# Fitting a nanobody to the surface of a thioesterase

On one side of 4-hydroxybenzoyl-CoA thioesterase from Bacillales, two helical stretches and a pair of loops form a surface that mixes greasy side chains, charged groups and exposed backbone. A nanobody covers this patch, and a script varies it, testing each candidate against the best design so far. The structures are computer models, so read every effect on binding as a prediction rather than a measurement.

The target sequence: MVVEYSFRVKWGNTDAAGIVFYPNFYKWMDEATHEYFTAIAFPSSTLFVEQQVGTPLLEANCQFKSPLFFEDQVTVRSVVVELHQKVFKISHTFLRNEKLIAEGFEIRAWTSFKEKPKAYPIPDQVREKMMPKETLNR

The starting nanobody: EVQLVESGGGLVQPGGSLRLSCAASDYLDSRTVMGWYRQAPGKGREFVAAINYDGITNYADSVKGRFTISRDNSKNTVYLQMNSLRAEDTAVYYCAAFRLSGSFTSYWGQGTQVTVSS

Folding the sequences together gives this model.
Amino acid sequence: MVVEYSFRVKWGNTDAAGIVFYPNFYKWMDEATHEYFTAIAFPSSTLFVEQQVGTPLLEANCQFKSPLFFEDQVTVRSVVVELHQKVFKISHTFLRNEKLIAEGFEIRAWTSFKEKPKAYPIPDQVREKMMPKETLNR
Amino acid sequence: EVQLVESGGGLVQPGGSLRLSCAASDYLDSRTVMGWYRQAPGKGREFVAAINYDGITNYADSVKGRFTISRDNSKNTVYLQMNSLRAEDTAVYYCAAFRLSGSFTSYWGQGTQVTVSS
Repeated sequence: MVVEYSFRVKWGNTDAAGIVFYPNFYKWMDEATHEYFTAIAFPSSTLFVEQQVGTPLLEANCQFKSPLFFEDQVTVRSVVVELHQKVFKISHTFLRNEKLIAEGFEIRAWTSFKEKPKAYPIPDQVREKMMPKETLNR
Repeated sequence: EVQLVESGGGLVQPGGSLRLSCAASDYLDSRTVMGWYRQAPGKGREFVAAINYDGITNYADSVKGRFTISRDNSKNTVYLQMNSLRAEDTAVYYCAAFRLSGSFTSYWGQGTQVTVSS
């Protein structure tokens, strides 16, 4: 499933050169992941309250292709590209007017917080919503 | 850094009531879930109740119908009303805040003792 998250670059996202300061891309990828979970009917705060489950970050990466500026309108396209037993990889593509701005990914674990945090298998009902086109040789 | 300060613990007879309070030092936004956990001697810390910013709640089966979690966002405070207390409710009660971003950050209070005894 592909989910889009759109936002406008704010003044506070830019540095003294008027260009978006790079940690904002990581903030936006995190936000895009929560939008993804809302779109698949598992809003993060509801999931955590009802089941004491979350998807904490294990790894994040981003490659920057073009700068962003104040008031740029950005769309982040998010899709799960690897789906393992307890862990998934979600891809984030940053676009401005269909031009590639940046691309990155996050690796996250399906984690119970009922006690000490511990990873568990991703439920079938969640996997069915995430399903990559191919689970092998991606 | 968020600091959490619990109050309201104490000694109470079986069937009695206590109200725990947890004051947060900083604003708790929509990405923050608040909860109560407890730890009895010789046991691991266990979930009691949770509430999100929108007021959605959940409870451990052992406390459903007896305990009520609530929050006052204007005061950055979360409450646990504990009614019909039993000996097995004796524990140190911890307030927790979970920020649901990045690697997920948890903040914990110092704990407050609740003792249910004759």

Numbering runs sequentially along each chain, not by an antibody scheme. Of the nanobody's three binding loops, CDR1 and CDR2 initially meet the target helix carrying S45, F48 and V49. CDR3 reaches from there to the target's G54–L57 loop and the helix bearing D30 and H34, while the nanobody framework touches target Q52 and F113.

## Around the target's F48

What does L100G+F104W do in CDR3? Predicted binding is far weaker, and the starting design stays. The binder's original L100 rests on target S44, S45 and F48, and its F104 lies against F48, G54, T55, P56 and F113. The candidate cannot be placed reliably, so its contacts are unknown. Glycine may leave a gap, or tryptophan may be too large.

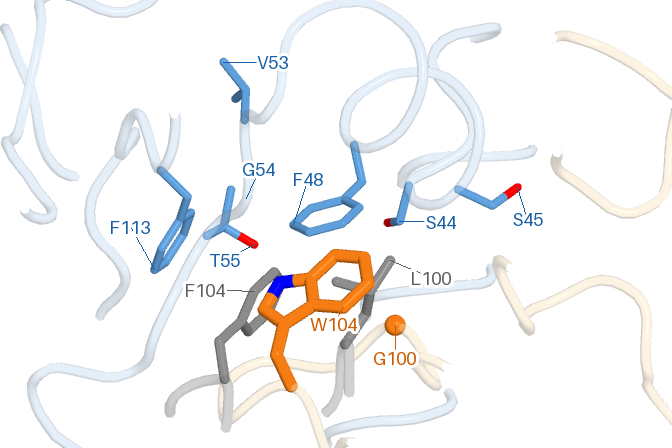
L100G+F104W near target S45, F48 and F113, with old side chains in gray, new ones in orange and target residues in blue. The close-ups each come from a single predicted structure, whose polar contacts are dashed; only those that persist from model to model count as bonds in the text.

How does A50L+S103L fare? It is predicted to boost binding, and both substitutions carry forward. In CDR2, A50 only grazes target V49, whereas leucine reaches F48, V49 and Q52. In CDR3, L103 settles against target L57, which serine hardly reaches. Better coverage of hydrophobic surface is a likely reason, although binder R31 also gains a salt bridge to target D30.

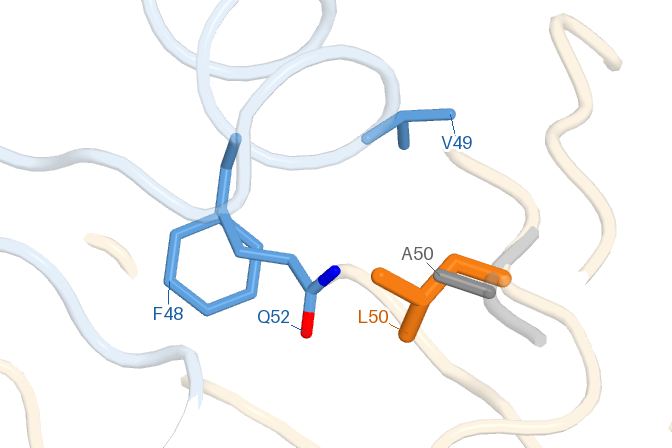
A50L beside target F48, V49 and Q52.

What about two more polar side chains, V33T+F104Q? The pair is expected to reduce affinity sharply and is dropped. In CDR1, V33 touches target S45, F48 and V49, while threonine keeps only F48. Binder Q104 hydrogen-bonds to the backbone of target T55 but gives up F48 and F113, and binder N52 loses its hold on S45. One new hydrogen bond apparently cannot repay so much lost contact.

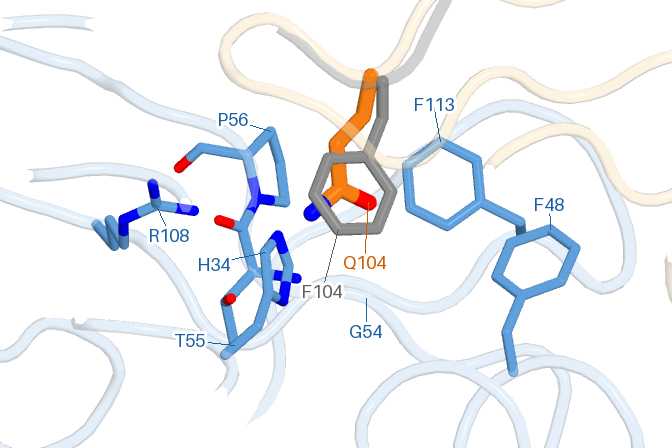
F104Q among target F48, G54, T55, P56 and F113.

## Between the D30 helix and the G54–L57 loop

Does R31Y+L100I change the picture? Predicted binding is stronger, making this the best design so far. In CDR1, tyrosine gives up arginine's salt bridge to target D30 and its contact with E31, keeping H34. Binder I100 retains the backbone hydrogen bond to H34 and touches S44 as well as S45 and F48. The branched side chain may fit more snugly, but either substitution could be responsible.

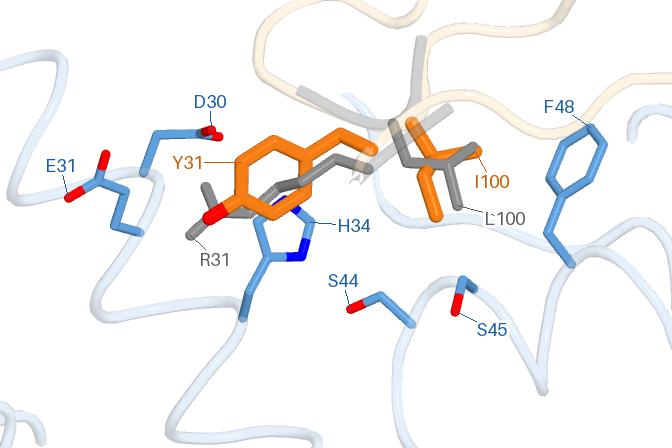
R31Y+L100I with target D30, E31, H34, S44, S45 and F48.

What follows from D54R+F104L? Predicted binding is essentially unchanged, so neither is adopted. Binder position 54, in CDR2, makes no lasting contact with either side chain. Leucine at 104 keeps all of phenylalanine's target partners except T55, suggesting that hydrophobic bulk matters more here than an aromatic ring. Elsewhere, gains and losses may cancel: the framework adds hydrogen bonds to target F113 and K114, while binder I100 loses its bond to H34.

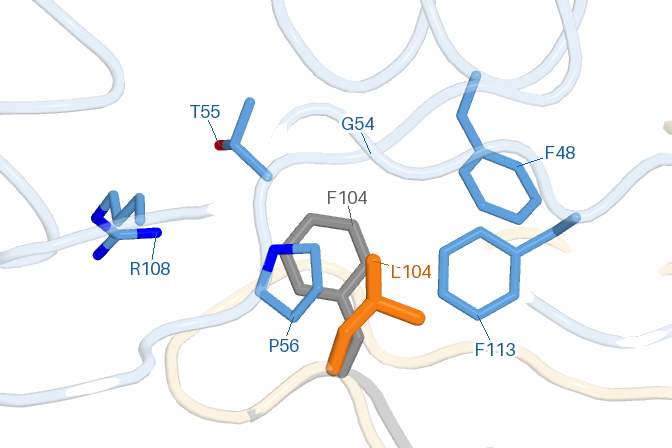
F104L amid target F48, G54, T55, P56 and F113.

How does CDR3 respond to S101N+G102T? The pair is predicted to diminish binding greatly and is set aside. Binder position 101 stays at the fringe of target D30 and H34. At 102, glycine's backbone hydrogen-bonds to both target D30 and L57. Threonine touches both but keeps only the L57 bond, and binder L103 slips off L57. A side chain here may distort the closely fitted loop.

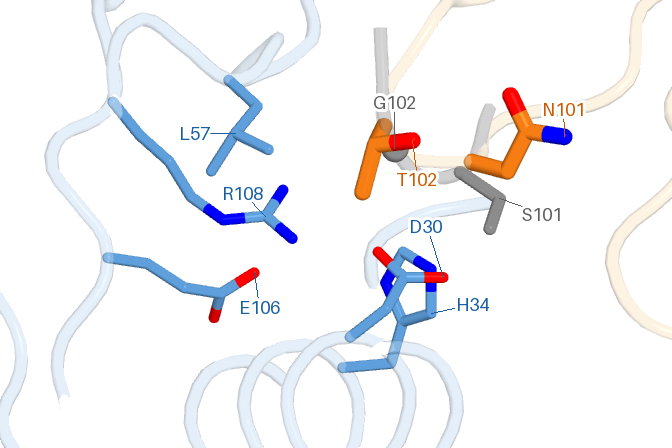
S101N+G102T near target D30, H34 and L57.

## The V49 edge and the CDR3 contacts

What happens when CDR2 takes N52S+N58G? This is expected to enhance affinity, and both substitutions are kept. The asparagines hydrogen-bond to target S45 and the backbone of V49 and E50, while their replacements scarcely reach the target. However, framework Y37 now bonds to the backbone of target F113, and framework F47 meets K114 through packing and a backbone hydrogen bond. Smaller side chains may let the nanobody settle toward that loop.

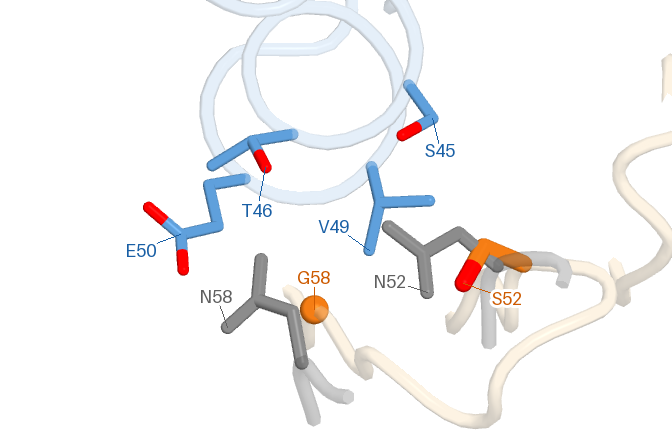
N52S+N58G opposite target S45, T46, V49 and E50.

Where does I56Y+G102M lead? Predicted binding is much weaker, and the candidate is discarded. In CDR2, Y56 trades isoleucine's contact with target V49 for T46 and E50, including a hydrogen bond to E50. Binder M102 keeps both backbone bonds and reaches target Y26, but its neighbors suffer: S101 loses a hydrogen bond to target D30, L103 leaves L57, and F98 leaves F113. The extra contacts seem to come at the expense of CDR3's fit.

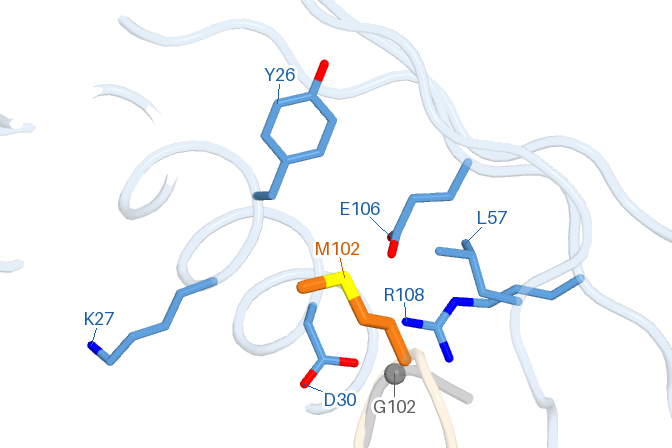
G102M with target Y26, K27, D30 and L57.

And I51D+G58N, which restores one asparagine? It is predicted to diminish binding and is not retained. Binder N58 recovers its bonds to the backbone of target V49 and E50, but framework F47 loses K114, consistent with a trade between the two regions. Binder position 51 hardly meets the target either way. It usually faces the nanobody's core, so aspartate there may carry its own cost.

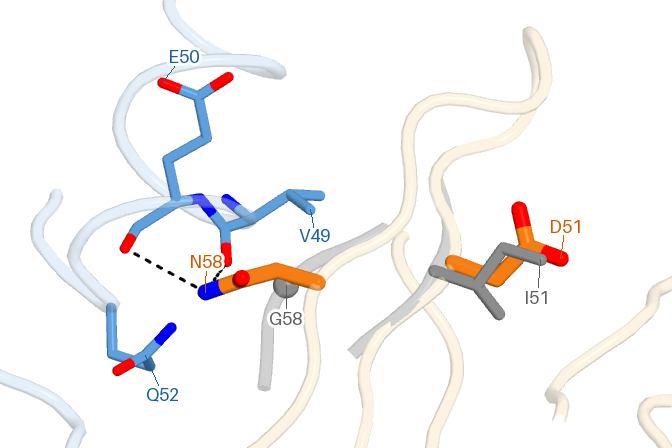
I51D+G58N near target V49, E50 and Q52.

## From F113 across to D30

What is the effect of G58F+F98Y? The pair is expected to reduce affinity substantially and goes no further. Binder F58 adds packing against target V49 and E50, while Y98 in CDR3 keeps F48 but loses F113. Both framework hydrogen bonds, to target F113 and K114, disappear. Bulk at 58 or the new hydroxyl at 98 may push the nanobody off this loop.

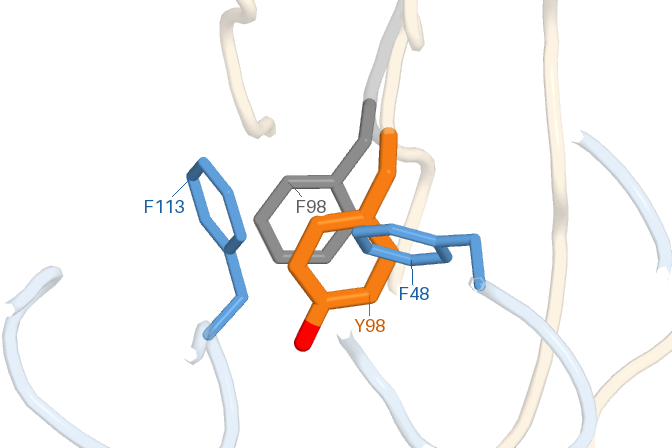
F98Y beside target F48 and F113.

How does F98R+S101F compare? Predicted binding is far weaker, so the best design so far stands. Binder R98 still touches target F48 and F113, but brings a charge into hydrophobic surroundings. Binder F101 lies against target K27 and D30 without serine's hydrogen bond to D30. Both positions keep contact, though plausibly with less suitable chemistry.

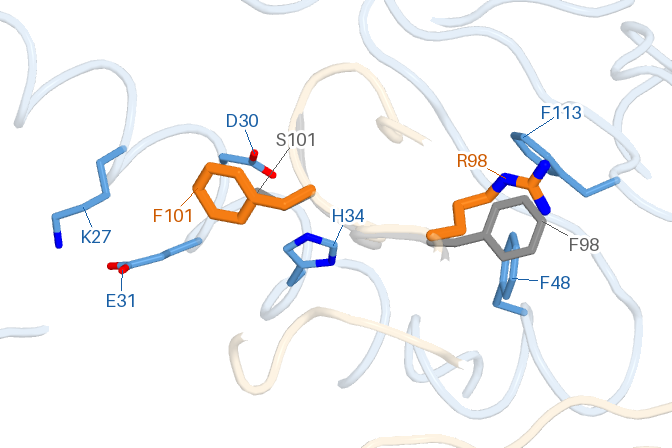
F98R+S101F with target K27, D30, F48 and F113.

What do two acids, L50D+S101E, bring? They are predicted to diminish binding severely, and neither is kept. Binder L50 covers target F48 and V49, whereas aspartate touches only V49. Binder E101 replaces the hydrogen bond to target D30 with a nearby negative charge. Lost packing and repulsion probably both contribute.

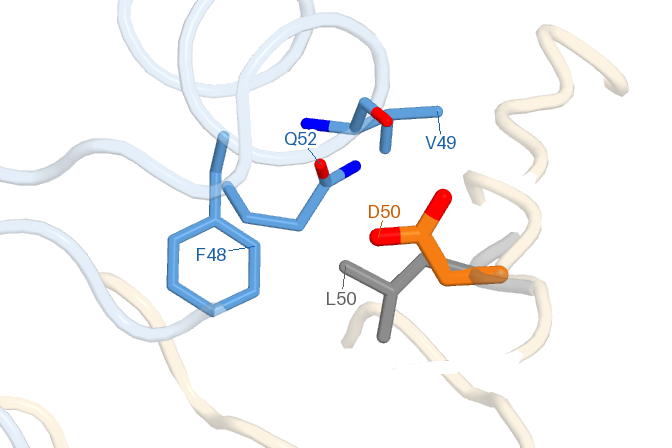
L50D facing target F48, V49 and Q52.

What comes of F98S+G102K? It is expected to reduce affinity by a wide margin and is rejected. Serine at binder position 98 keeps target F48 but no longer reaches F113. Lysine at 102 preserves glycine's backbone bonds and leans on target D30 and L57, yet binder S101 and L103 lose their holds on those same residues. As with methionine, crowding is a reasonable inference.

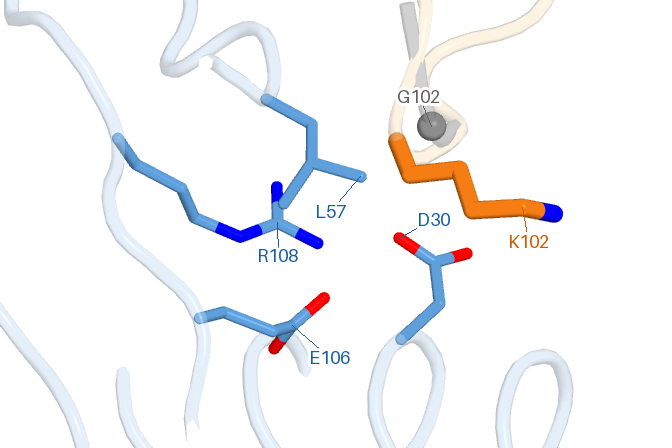
G102K near target D30, L57, E106 and R108.

## Facing the target's S45

How do two tyrosines, S52Y+L103Y, perform? Predicted binding is much weaker, and both are left behind. Beforehand, binder S52 just brushes target S45 and V49, and L103 rests on L57. The candidate has no dependable modeled placement, so contacts cannot explain the result, though either ring might lack room.

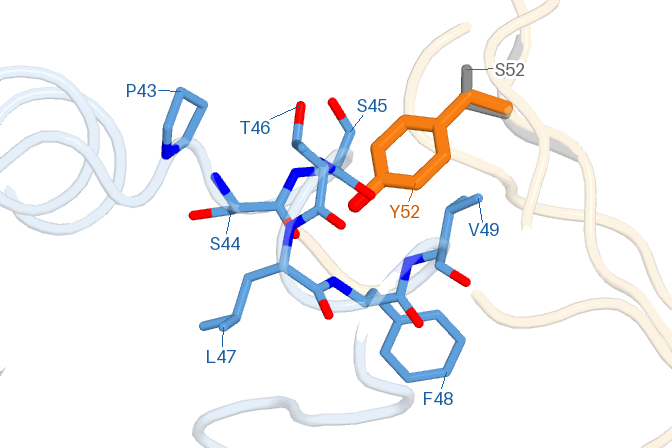
S52Y, laid onto the earlier design's pose, beside target residues P43 through V49.

What does V33I+S52L do? It is predicted to diminish binding steeply and is not adopted. Binder V33 already sits against target F48 and V49, with S52 at the edge of S45 and V49. Again the candidate's position is too uncertain to read contacts from. Enlarging two residues that face the same helix may overfill the space.

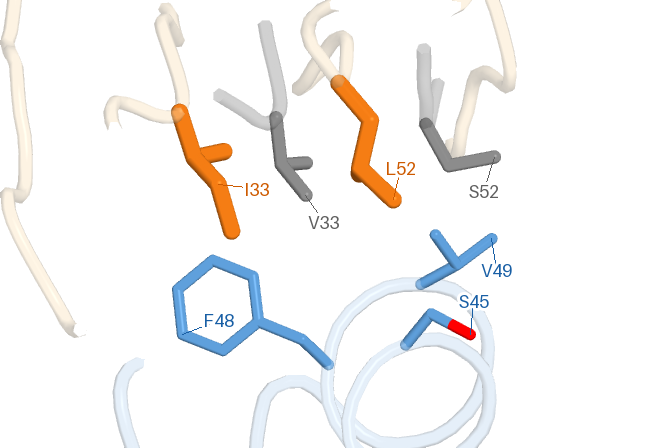
V33I+S52L with target S45, F48 and V49.

## The whole interface

The best design overall carries R31Y+A50L+N52S+N58G+L100I+S103L. Its predicted binding is far stronger than that of the starting nanobody, and its interface is modeled with confidence.

Its sequence: EVQLVESGGGLVQPGGSLRLSCAASDYLDSYTVMGWYRQAPGKGREFVALISYDGITGYADSVKGRFTISRDNSKNTVYLQMNSLRAEDTAVYYCAAFRISGLFTSYWGQGTQVTVSS

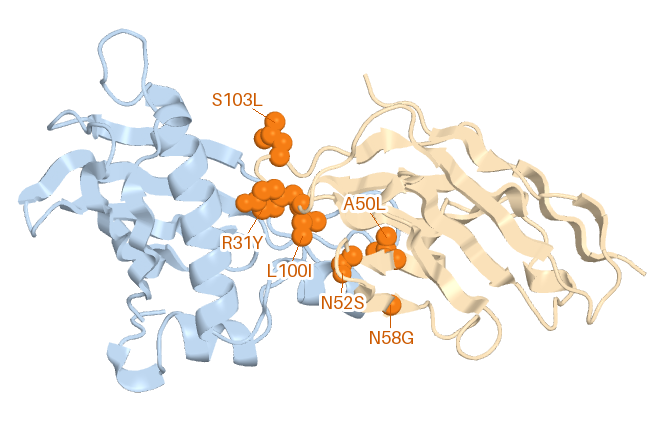
The final complex, with the target in pale blue, the binder in pale orange and side chains that differ from the start as orange spheres.

Because substitutions come in pairs, the preferences of single positions are inferences. The predictions favor hydrophobic coverage of target F48 and V49, supplied by binder V33, L50, I56, F98, I100 and F104. Phenylalanines at 98 and 104 also reach target F113, and leucine appears tolerable at 104. Candidates that put polar or charged side chains into this group all fare poorly.

Near target D30 and L57, the models favor a small hydrogen-bond donor at binder position 101, glycine at 102 and leucine at 103, with Y31 resting on target H34. They also favor small residues at 52 and 58, which accompany hydrogen bonds from framework Y37 and F47 to the backbone of target F113 and K114. What they argue against is an acid beside target D30, a side chain at binder position 102, and added bulk that gains a local contact while neighboring residues lose theirs.